Tuning a minibinder against a bacterial PIN domain nuclease

The target is a bacterial PIN domain nuclease: MRLLLDTHAFLWFITGSNKLSPSAREAFESPANTNWVSIATLWEMVIKASLGKLTLGRPFRDLVTTQLAENGFSLLQVEVDHLAALMDLPYHHRDLFDRLLVAQCTADDLALVTCDAAFSAYDVRRIW

The starting minibinder is: GGGEDDEEYDEMMELVLDQPAEMLEALLALFDTARQKRVAILFVGILIEDFIEQAGASPERAERTRSEFRRAAEEALRRQ

A model of the two together, with the target as the first chain:
């Protein structure tokens, strides 16, 4: 399976938080899966850091680069097909970062790793 | 989300509306190719219009935000 982590799941993984569910961690560790983090998640994190809502303790690009290299994450860029899917997406909630993740999952056939039940409104496979 | 998630989302929205050039540049710094930067500019443009609507921004605020974004986007494209 091709997995896309939402922002909370990614943060909990890279910080070693026990808030990441055992099932999400097991899915990430399975050799049958490939693991992705969206560039939109990275931008959301940069914005949160600018607000003082997120402290990473080191240069953000270096932290992300280390996690990609050491943990087998691939970076999912934003593509025109993702933006097309976003524009067609039903408006079930207003968080535009979350809506883009759904659009990327739809366009690229990814499963979303998330604990947020709000995503149940979309036709996207969820793992938690 | 619930209350605190909505408040945090609103704060992010307000920051992007107030400093669209800075937030665009922070995103562009994560891309390596001109093509990916052009797609990122389209993405931010879409978000800015939705943020303007969600915030109920005054016409004057909306025009300031759009103008600052457009100028930053044009400068970024020239650097390619």
């Amino acid at each position: 399976m091709r997995l896309l982590l939402d922002t909370h799941a990614f943060l909990w993984f890279i910080t070693g938080s026990n808030k990441l569910s055992p099932s999400a961690r097991e899915a990430f560790e399975s050799p049958a899966n490939t693991n992705w983090v969206s560039i939109a998640t990275l931008w959301e994190m940069v914005i949160k850091a600018s607000l003082g809502k997120l402290t990473l303790g080191r240069p953000f690009r270096d932290l992300v680069t280390t996690q990609l290299a050491e943990n087998g994450f691939s970076l999912l860029q934003v593509e025109v097909d993702h933006l097309a899917a976003l524009m067609d997406l039903p408006y079930h909630h207003r968080d535009l970062f979350d809506r883009l993740l759904v659009a990327q999952c739809t366009a690229d056939d990814l499963a979303l790793v998330t604990c947020d039940a709000a995503f149940s409104a979309y036709d996207v496979r969820r793992i938690w | 989300g619930g209350g605190e998630d909505d408040e945090e989302y609103d704060e992010m929205m307000e920051l992007v509306l107030d400093q669209p050039a800075e937030m665009l540049e922070a995103l562009l710094a994560l891309f390596d190719t001109a093509r990916q930067k052009r797609v990122a500019i389209l993405f931010v443009g879409i978000l800015i219009e939705d943020f303007i609507e969600q915030a109920g921004a005054s016409p004057e605020r909306a025009e300031r935000t759009r103008s600052e974004f457009r100028r930053a986007a044009e400068e970024a494209l020239r650097r390619q």

Every structure and effect described here comes from a computer prediction of the interface, not from measurement.

Step 1 mutates L to M at position 27, in the binder's second helix, and predicted affinity is essentially unchanged. The leucine rests against target W43, while the longer, more flexible methionine also reaches target I47. That extra hydrophobic contact brings no evident benefit, so the starting design remains the template for further mutations.

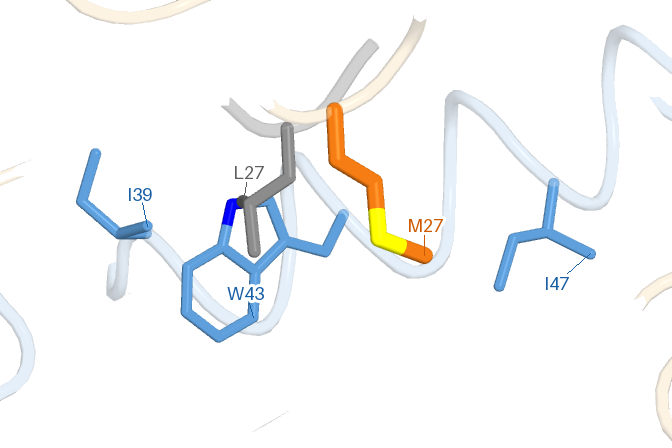
L to M at position 27, with the old side chain in gray, the new one in orange, and target I39, W43 and I47 in blue. Here and below, any dashes link polar atoms that lie close in one sampled model; the description keeps to bonds found in a majority of the models.

Step 2 combines E to D at position 8 with Y to Q at position 9, both in the first helix, and the pair underperforms in silico. The shorter acid switches its salt bridge from target K48 to K53. Glutamine still touches target D95, but gives up the tyrosine's packing against target R94 and its hydrogen bonds to the backbone of target R94 and L96. A looser hold on that stretch may be the cost, although the two mutations cannot be separated here. Neither is kept.

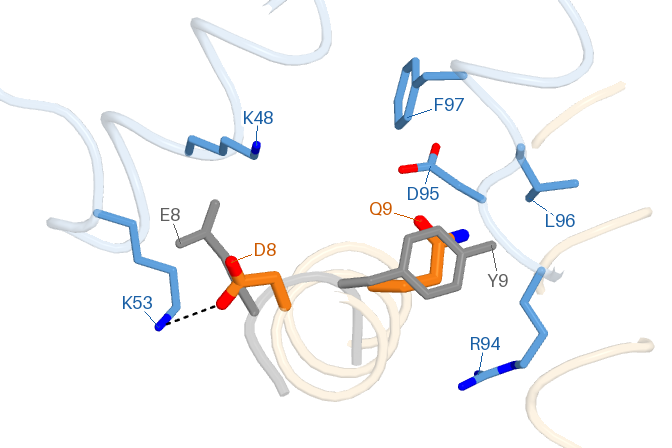
E to D at position 8 and Y to Q at position 9, with target K48, K53 and R94 through F97.

Step 3 tries L to F at position 27, and predicted affinity is higher. Where leucine meets only target W43, phenylalanine lies against target I39, A40 and W43. A broad, flat ring plausibly covers this hydrophobic helix face better than leucine or methionine does, at least with the present neighbors. This design becomes the template.

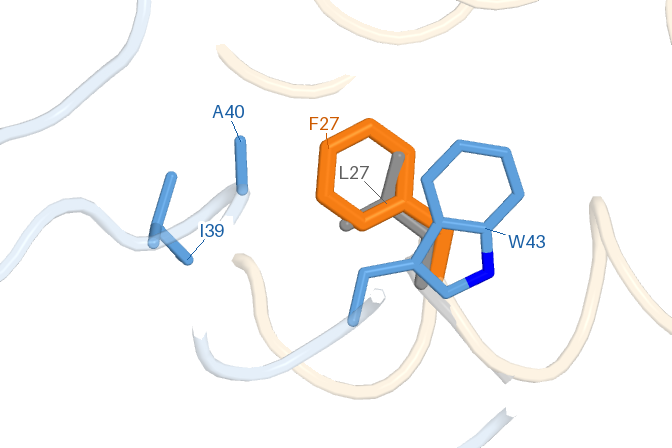
L to F at position 27, beside target I39, A40 and W43.

With step 4, M to W at position 13 in the first helix, the modelled interaction gets much weaker. The methionine only grazes target R94, and the tryptophan finds no lasting partner on the target. Elsewhere, binder E8, V39 and F43 lose their packing with target K53, V80 and L86, respectively. The direct contacts do not explain so large a drop; perhaps the bulky ring disturbs how the binder's own helices sit together. The template keeps M13.

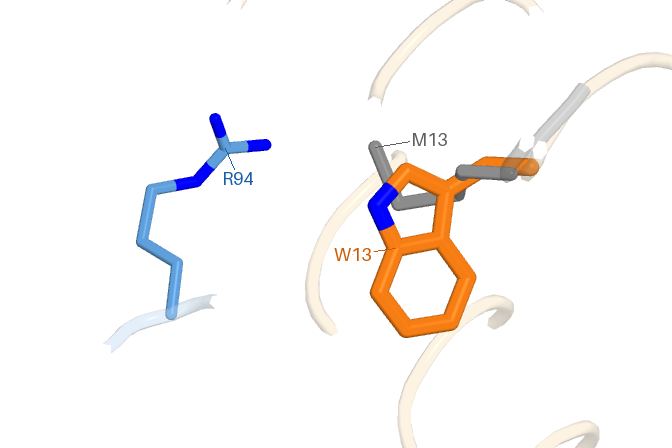
M to W at position 13, shown with target R94.

Step 5 pairs F to L at position 31, in the loop after the second helix, with L to V at position 47, in the third helix. The result outperforms the template in silico. Binder residue 31 touches target I39 either way, and V47 keeps target W43 and L96 while letting go of F97.

Around them, binder D50 gains a hydrogen bond to target Y91 and a salt bridge with target R99, and binder F43 trades target L86 for A40. Binder F27 and V39 lose target A40 and V80, respectively. The smaller side chains may let the third helix settle differently, but neither mutation can take the credit alone. Both go into the template.

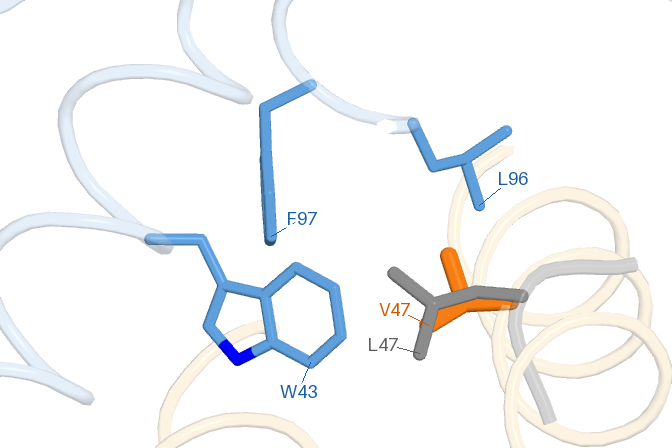
L to V at position 47, with target W43, L96 and F97.

Step 6 introduces Y to L at position 9 and F to L at position 43, and predicted affinity holds level. Binder L9 stays against target R94 and D95 without the tyrosine's hydrogen bonds. In the third helix, binder L43 keeps target L83 and L100, leaves A40 and W43, and picks up V78. Leucine seems to supply enough nonpolar surface at both sites, but the template stays as it is.

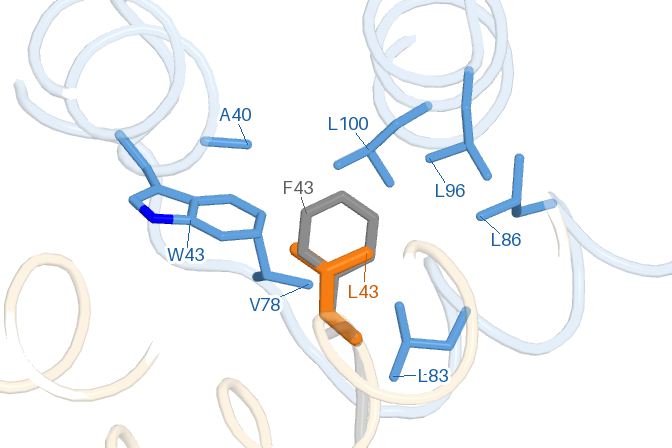
F to L at position 43, among target residues including A40, W43, V78, L83 and L100.

In step 7, M to Y at position 12 comes with F to W at position 27, and predicted affinity is lower. In the first helix, binder Y12 meets the same target residues as methionine: E44, I47, K48, L51 and F97. Binder W27 adds target A40 and V78 to I39 and W43, while binder L30 loses target W43 and binder F43 loses target A40. One or both larger rings may crowd their neighbors, so touching more of the target need not mean fitting it better. Both are dropped.

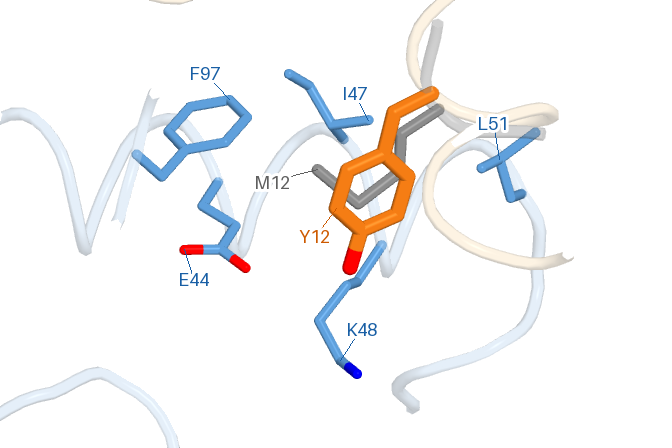
M to Y at position 12, with target E44, I47, K48, L51 and F97.

Step 8 makes E to D at position 8 and D to K at position 32, with no real change in the modelled interaction. Binder D8 again bridges to target K53 in place of K48, and the lysine in the binder's loop forfeits the salt bridge with target R61. Neither mutation is adopted. Since D8 is tolerated here, suspicion for step 2 shifts toward the glutamine, though the templates differ.

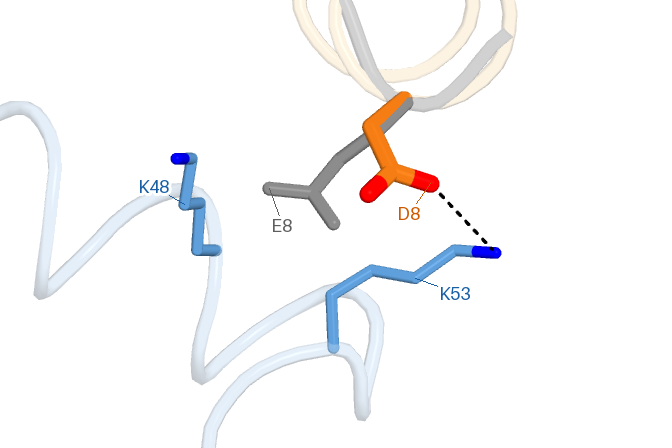
E to D at position 8, near target K48 and K53.

Step 9, E to Q at position 11 in the first helix, performs like the template in silico and is not kept. Contact with target L51 survives, and the salt bridge with target K53 becomes a hydrogen bond. A neutral polar partner apparently serves this lysine as well as a charged one.

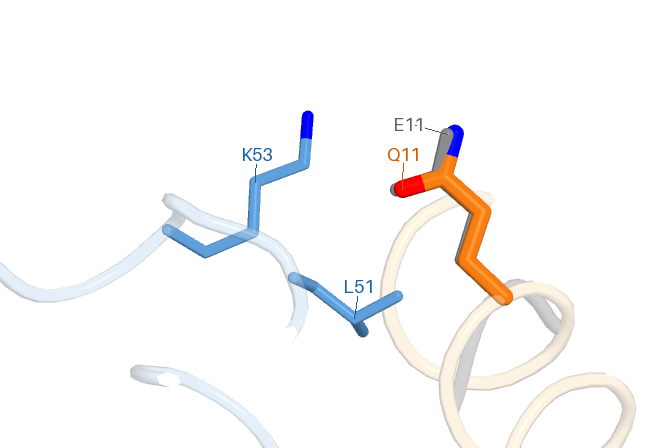
E to Q at position 11, with target L51 and K53.

Step 10 changes V to N at position 39, in the third helix, and predicted affinity stays about the same. Valine sits against target V78 and E79, whereas asparagine hydrogen bonds to the backbone of target V78. That bond, with new contacts from binder L42 and F43, may offset the lost packing. The template retains valine.

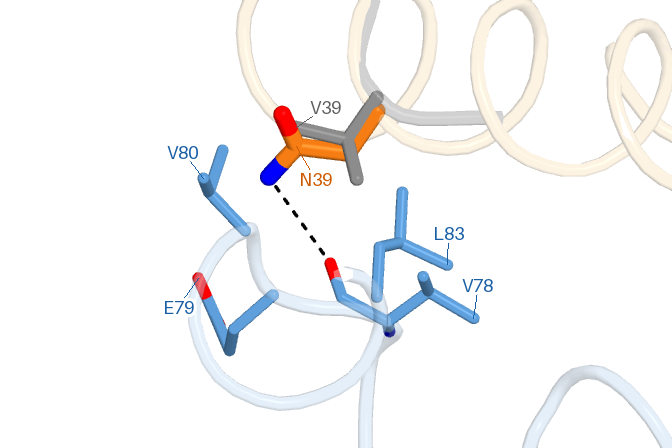
V to N at position 39, alongside target V78, E79, V80 and L83.

Step 11 joins F to L at position 27 with V to T at position 39, and the modelled interaction is about as strong as before. Leucine now reaches both target I39 and W43, as phenylalanine does, which may be why the ring is not missed. Threonine, similar in shape to valine, keeps target V78 and E79 and adds V80. The template is unchanged.

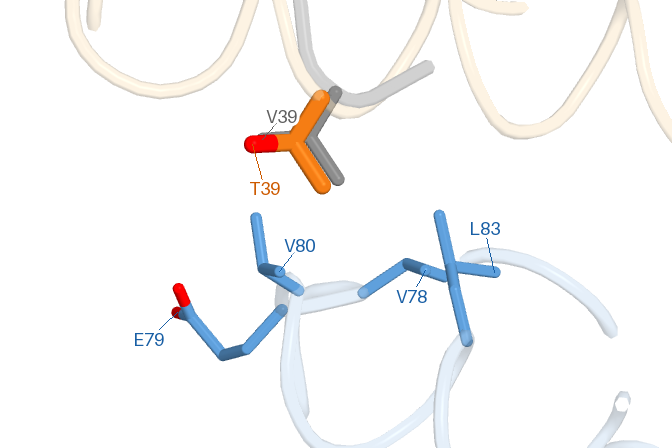
V to T at position 39, with target V78, E79, V80 and L83.

For step 12, Q to E at position 54 in the third helix, predicted affinity is steady. Glutamine leans on target R94 and hydrogen bonds to its backbone, while glutamate forms a salt bridge with its side chain. This looks like an even trade, and Q54 stays in the template.

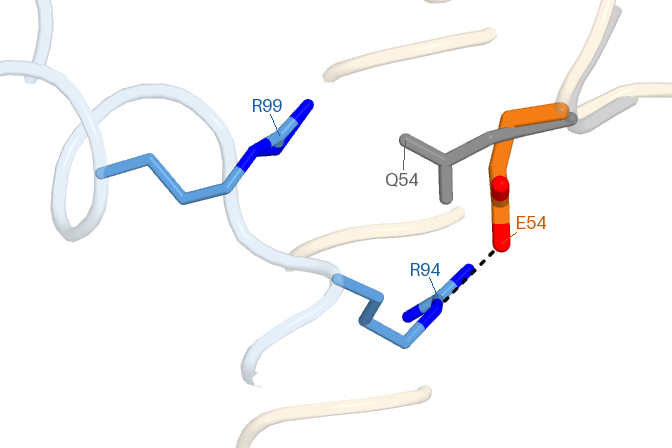
Q to E at position 54, with target R94 and R99.

Step 13 mutates D to T at position 50, also in the third helix, and matches the template in silico without replacing it. The hydrogen bond to target Y91 and the salt bridge with target R99 disappear, and binder T50 and F51 both settle against target L96. Nonpolar contact may compensate, which also cautions against crediting step 5 to those polar bonds alone.

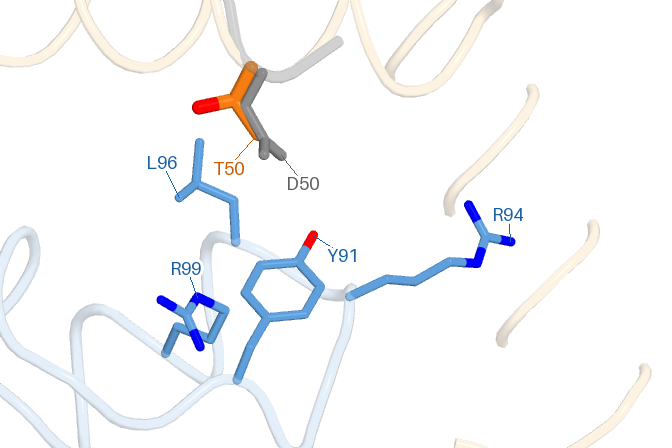
D to T at position 50, among target Y91, R94, L96 and R99.

Step 14 is F to A at position 51, and it leaves predicted affinity where it was. This third-helix phenylalanine only brushes target L96 and F97, and alanine makes no persistent contact. The ring appears to contribute little to the interface, but removing it gains nothing, so it remains.

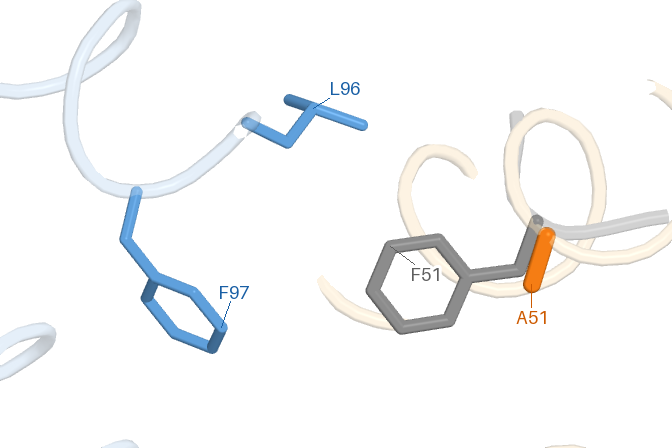
F to A at position 51, shown with target L96 and F97.

Step 15 couples F to L at position 27 with Q to E at position 36, and the modelled interaction neither strengthens nor weakens appreciably. Binder residue 36, early in the third helix, touches target Q77 in either form. Binder L27 holds target W43 but loses I39 this time, so the advantage of phenylalanine in step 3 may depend on its surroundings, or be balanced here by the glutamate. Neither mutation carries forward.

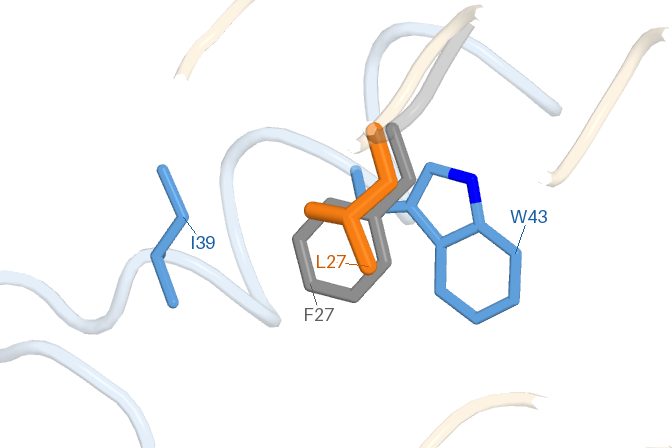
F to L at position 27, beside target I39 and W43.

Step 16 brings L to I at position 30 and D to N at position 50, for a tie with the template in silico. In the second helix, isoleucine keeps target I39, L42 and F60 but not W43, so most of the hydrophobic patch stays covered. Asparagine, like threonine earlier, exchanges the bonds to target Y91 and R99 for contact with L96. Both are set aside.

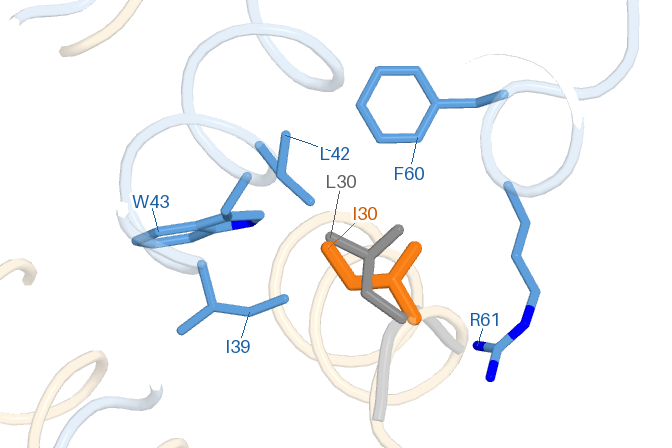
L to I at position 30, with target I39, L42, W43, F60 and R61.

Step 17 reverses a charge, R to E at position 35, and predicted affinity is much the same. The salt bridge from the start of the binder's third helix to target E79 is lost with no replacement. That pairing probably adds little, as is common when water competes for both charges. The template keeps arginine.

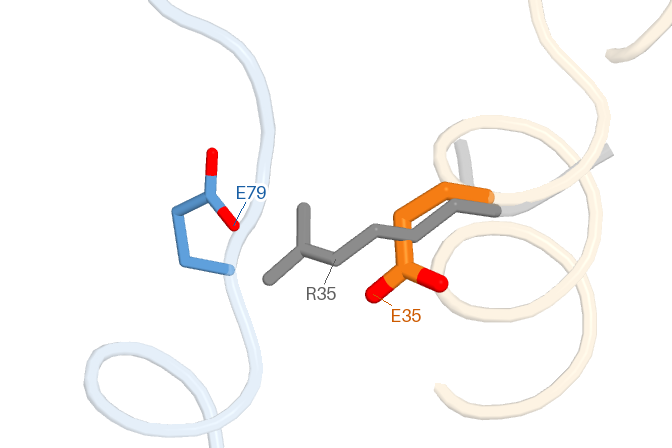
R to E at position 35, shown with target E79.

Step 18 tests M to D at position 13, and the modelled interaction gets weaker. Aspartate loses the methionine's faint contact with target R94 and forms no stable salt bridge to it. The backbone hydrogen bond between binder D6 and target R94 also goes, but it goes without penalty in steps 6 and 13. As with tryptophan, the cause may lie within the binder, where aspartate is a poor helix former and cannot replace hydrophobic packing. The mutation is discarded.

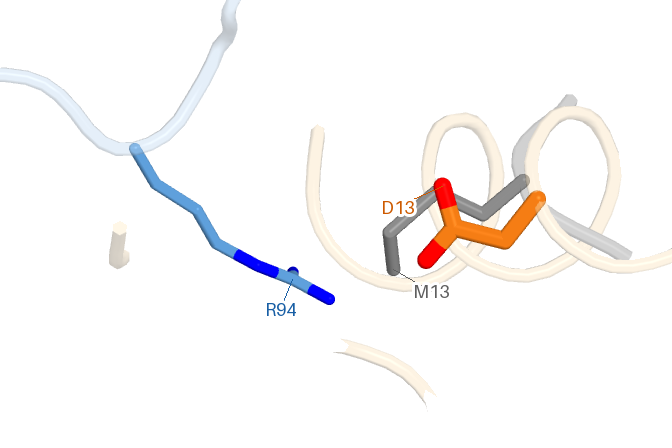
M to D at position 13, with target R94.

Step 19 applies Y to H at position 9 and I to L at position 46, and the design is on a par with the template in silico. Histidine stays against target R94 and D95 without the tyrosine's hydrogen bonds to the backbone, much as leucine does. In the third helix, binder L46 keeps target L83 and releases M87. The remaining packing seems sufficient, and neither mutation is taken up.

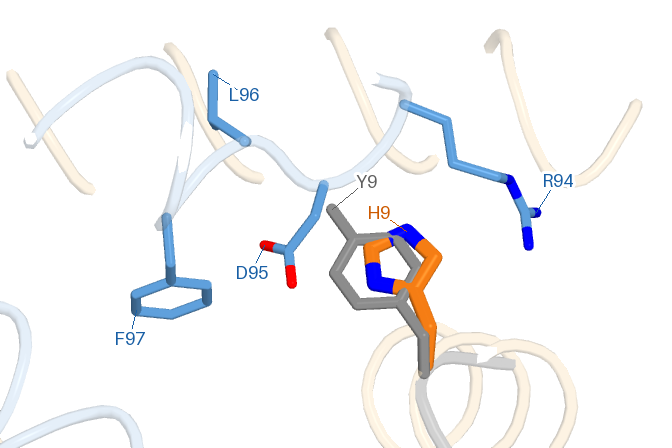
Y to H at position 9, with target R94, D95, L96 and F97.

The best design overall is the template from step 5, carrying L to F at position 27, F to L at position 31 and L to V at position 47. Its predicted affinity is much higher than that of the starting design, and its interface is modelled with confidence.

Its sequence is: GGGEDDEEYDEMMELVLDQPAEMLEAFLALLDTARQKRVAILFVGIVIEDFIEQAGASPERAERTRSEFRRAAEEALRRQ

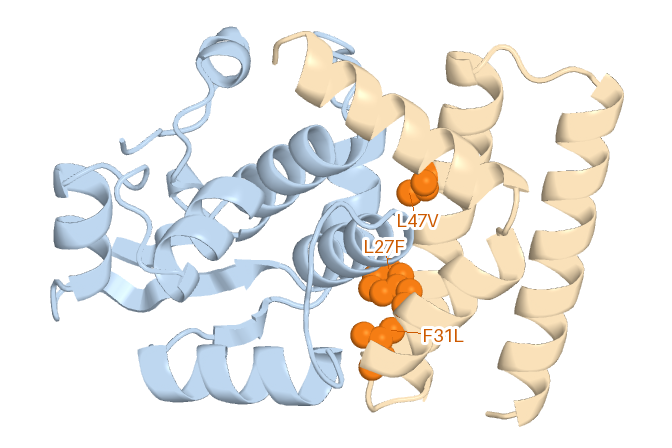
The whole final complex, with the target in pale blue, the binder in pale orange, and the side chains that differ from the start as orange spheres.

For this target, the predictions favor a well-fitted hydrophobic surface around W43 and its neighbors. Binder F27, L30 and L31 cover the side toward target I39, while binder F43, V44, I46 and V47 extend the surface from target W43 toward L83, L96 and L100. Phenylalanine at position 27 is the only mutation that helps on its own, although leucine keeps pace in later combinations. The smaller L31 and V47 are favored as a pair. In the first helix, binder M12 supplies a flexible nonpolar side chain against target I47, L51 and F97, and position 9 appears to need one that lies against target R94 as well as D95, as tyrosine, leucine and histidine do.

The polar contacts are more forgiving. Binder positions 11, 32, 35, 50 and 54 all accept a change of charge with little predicted effect, and position 39 accepts a small polar residue. The predictions argue against enlarging positions 12 and 27 together, against combining D8 with Q9 in the binder, and against putting aspartate or especially tryptophan at position 13, where methionine is favored even though it hardly reaches the target.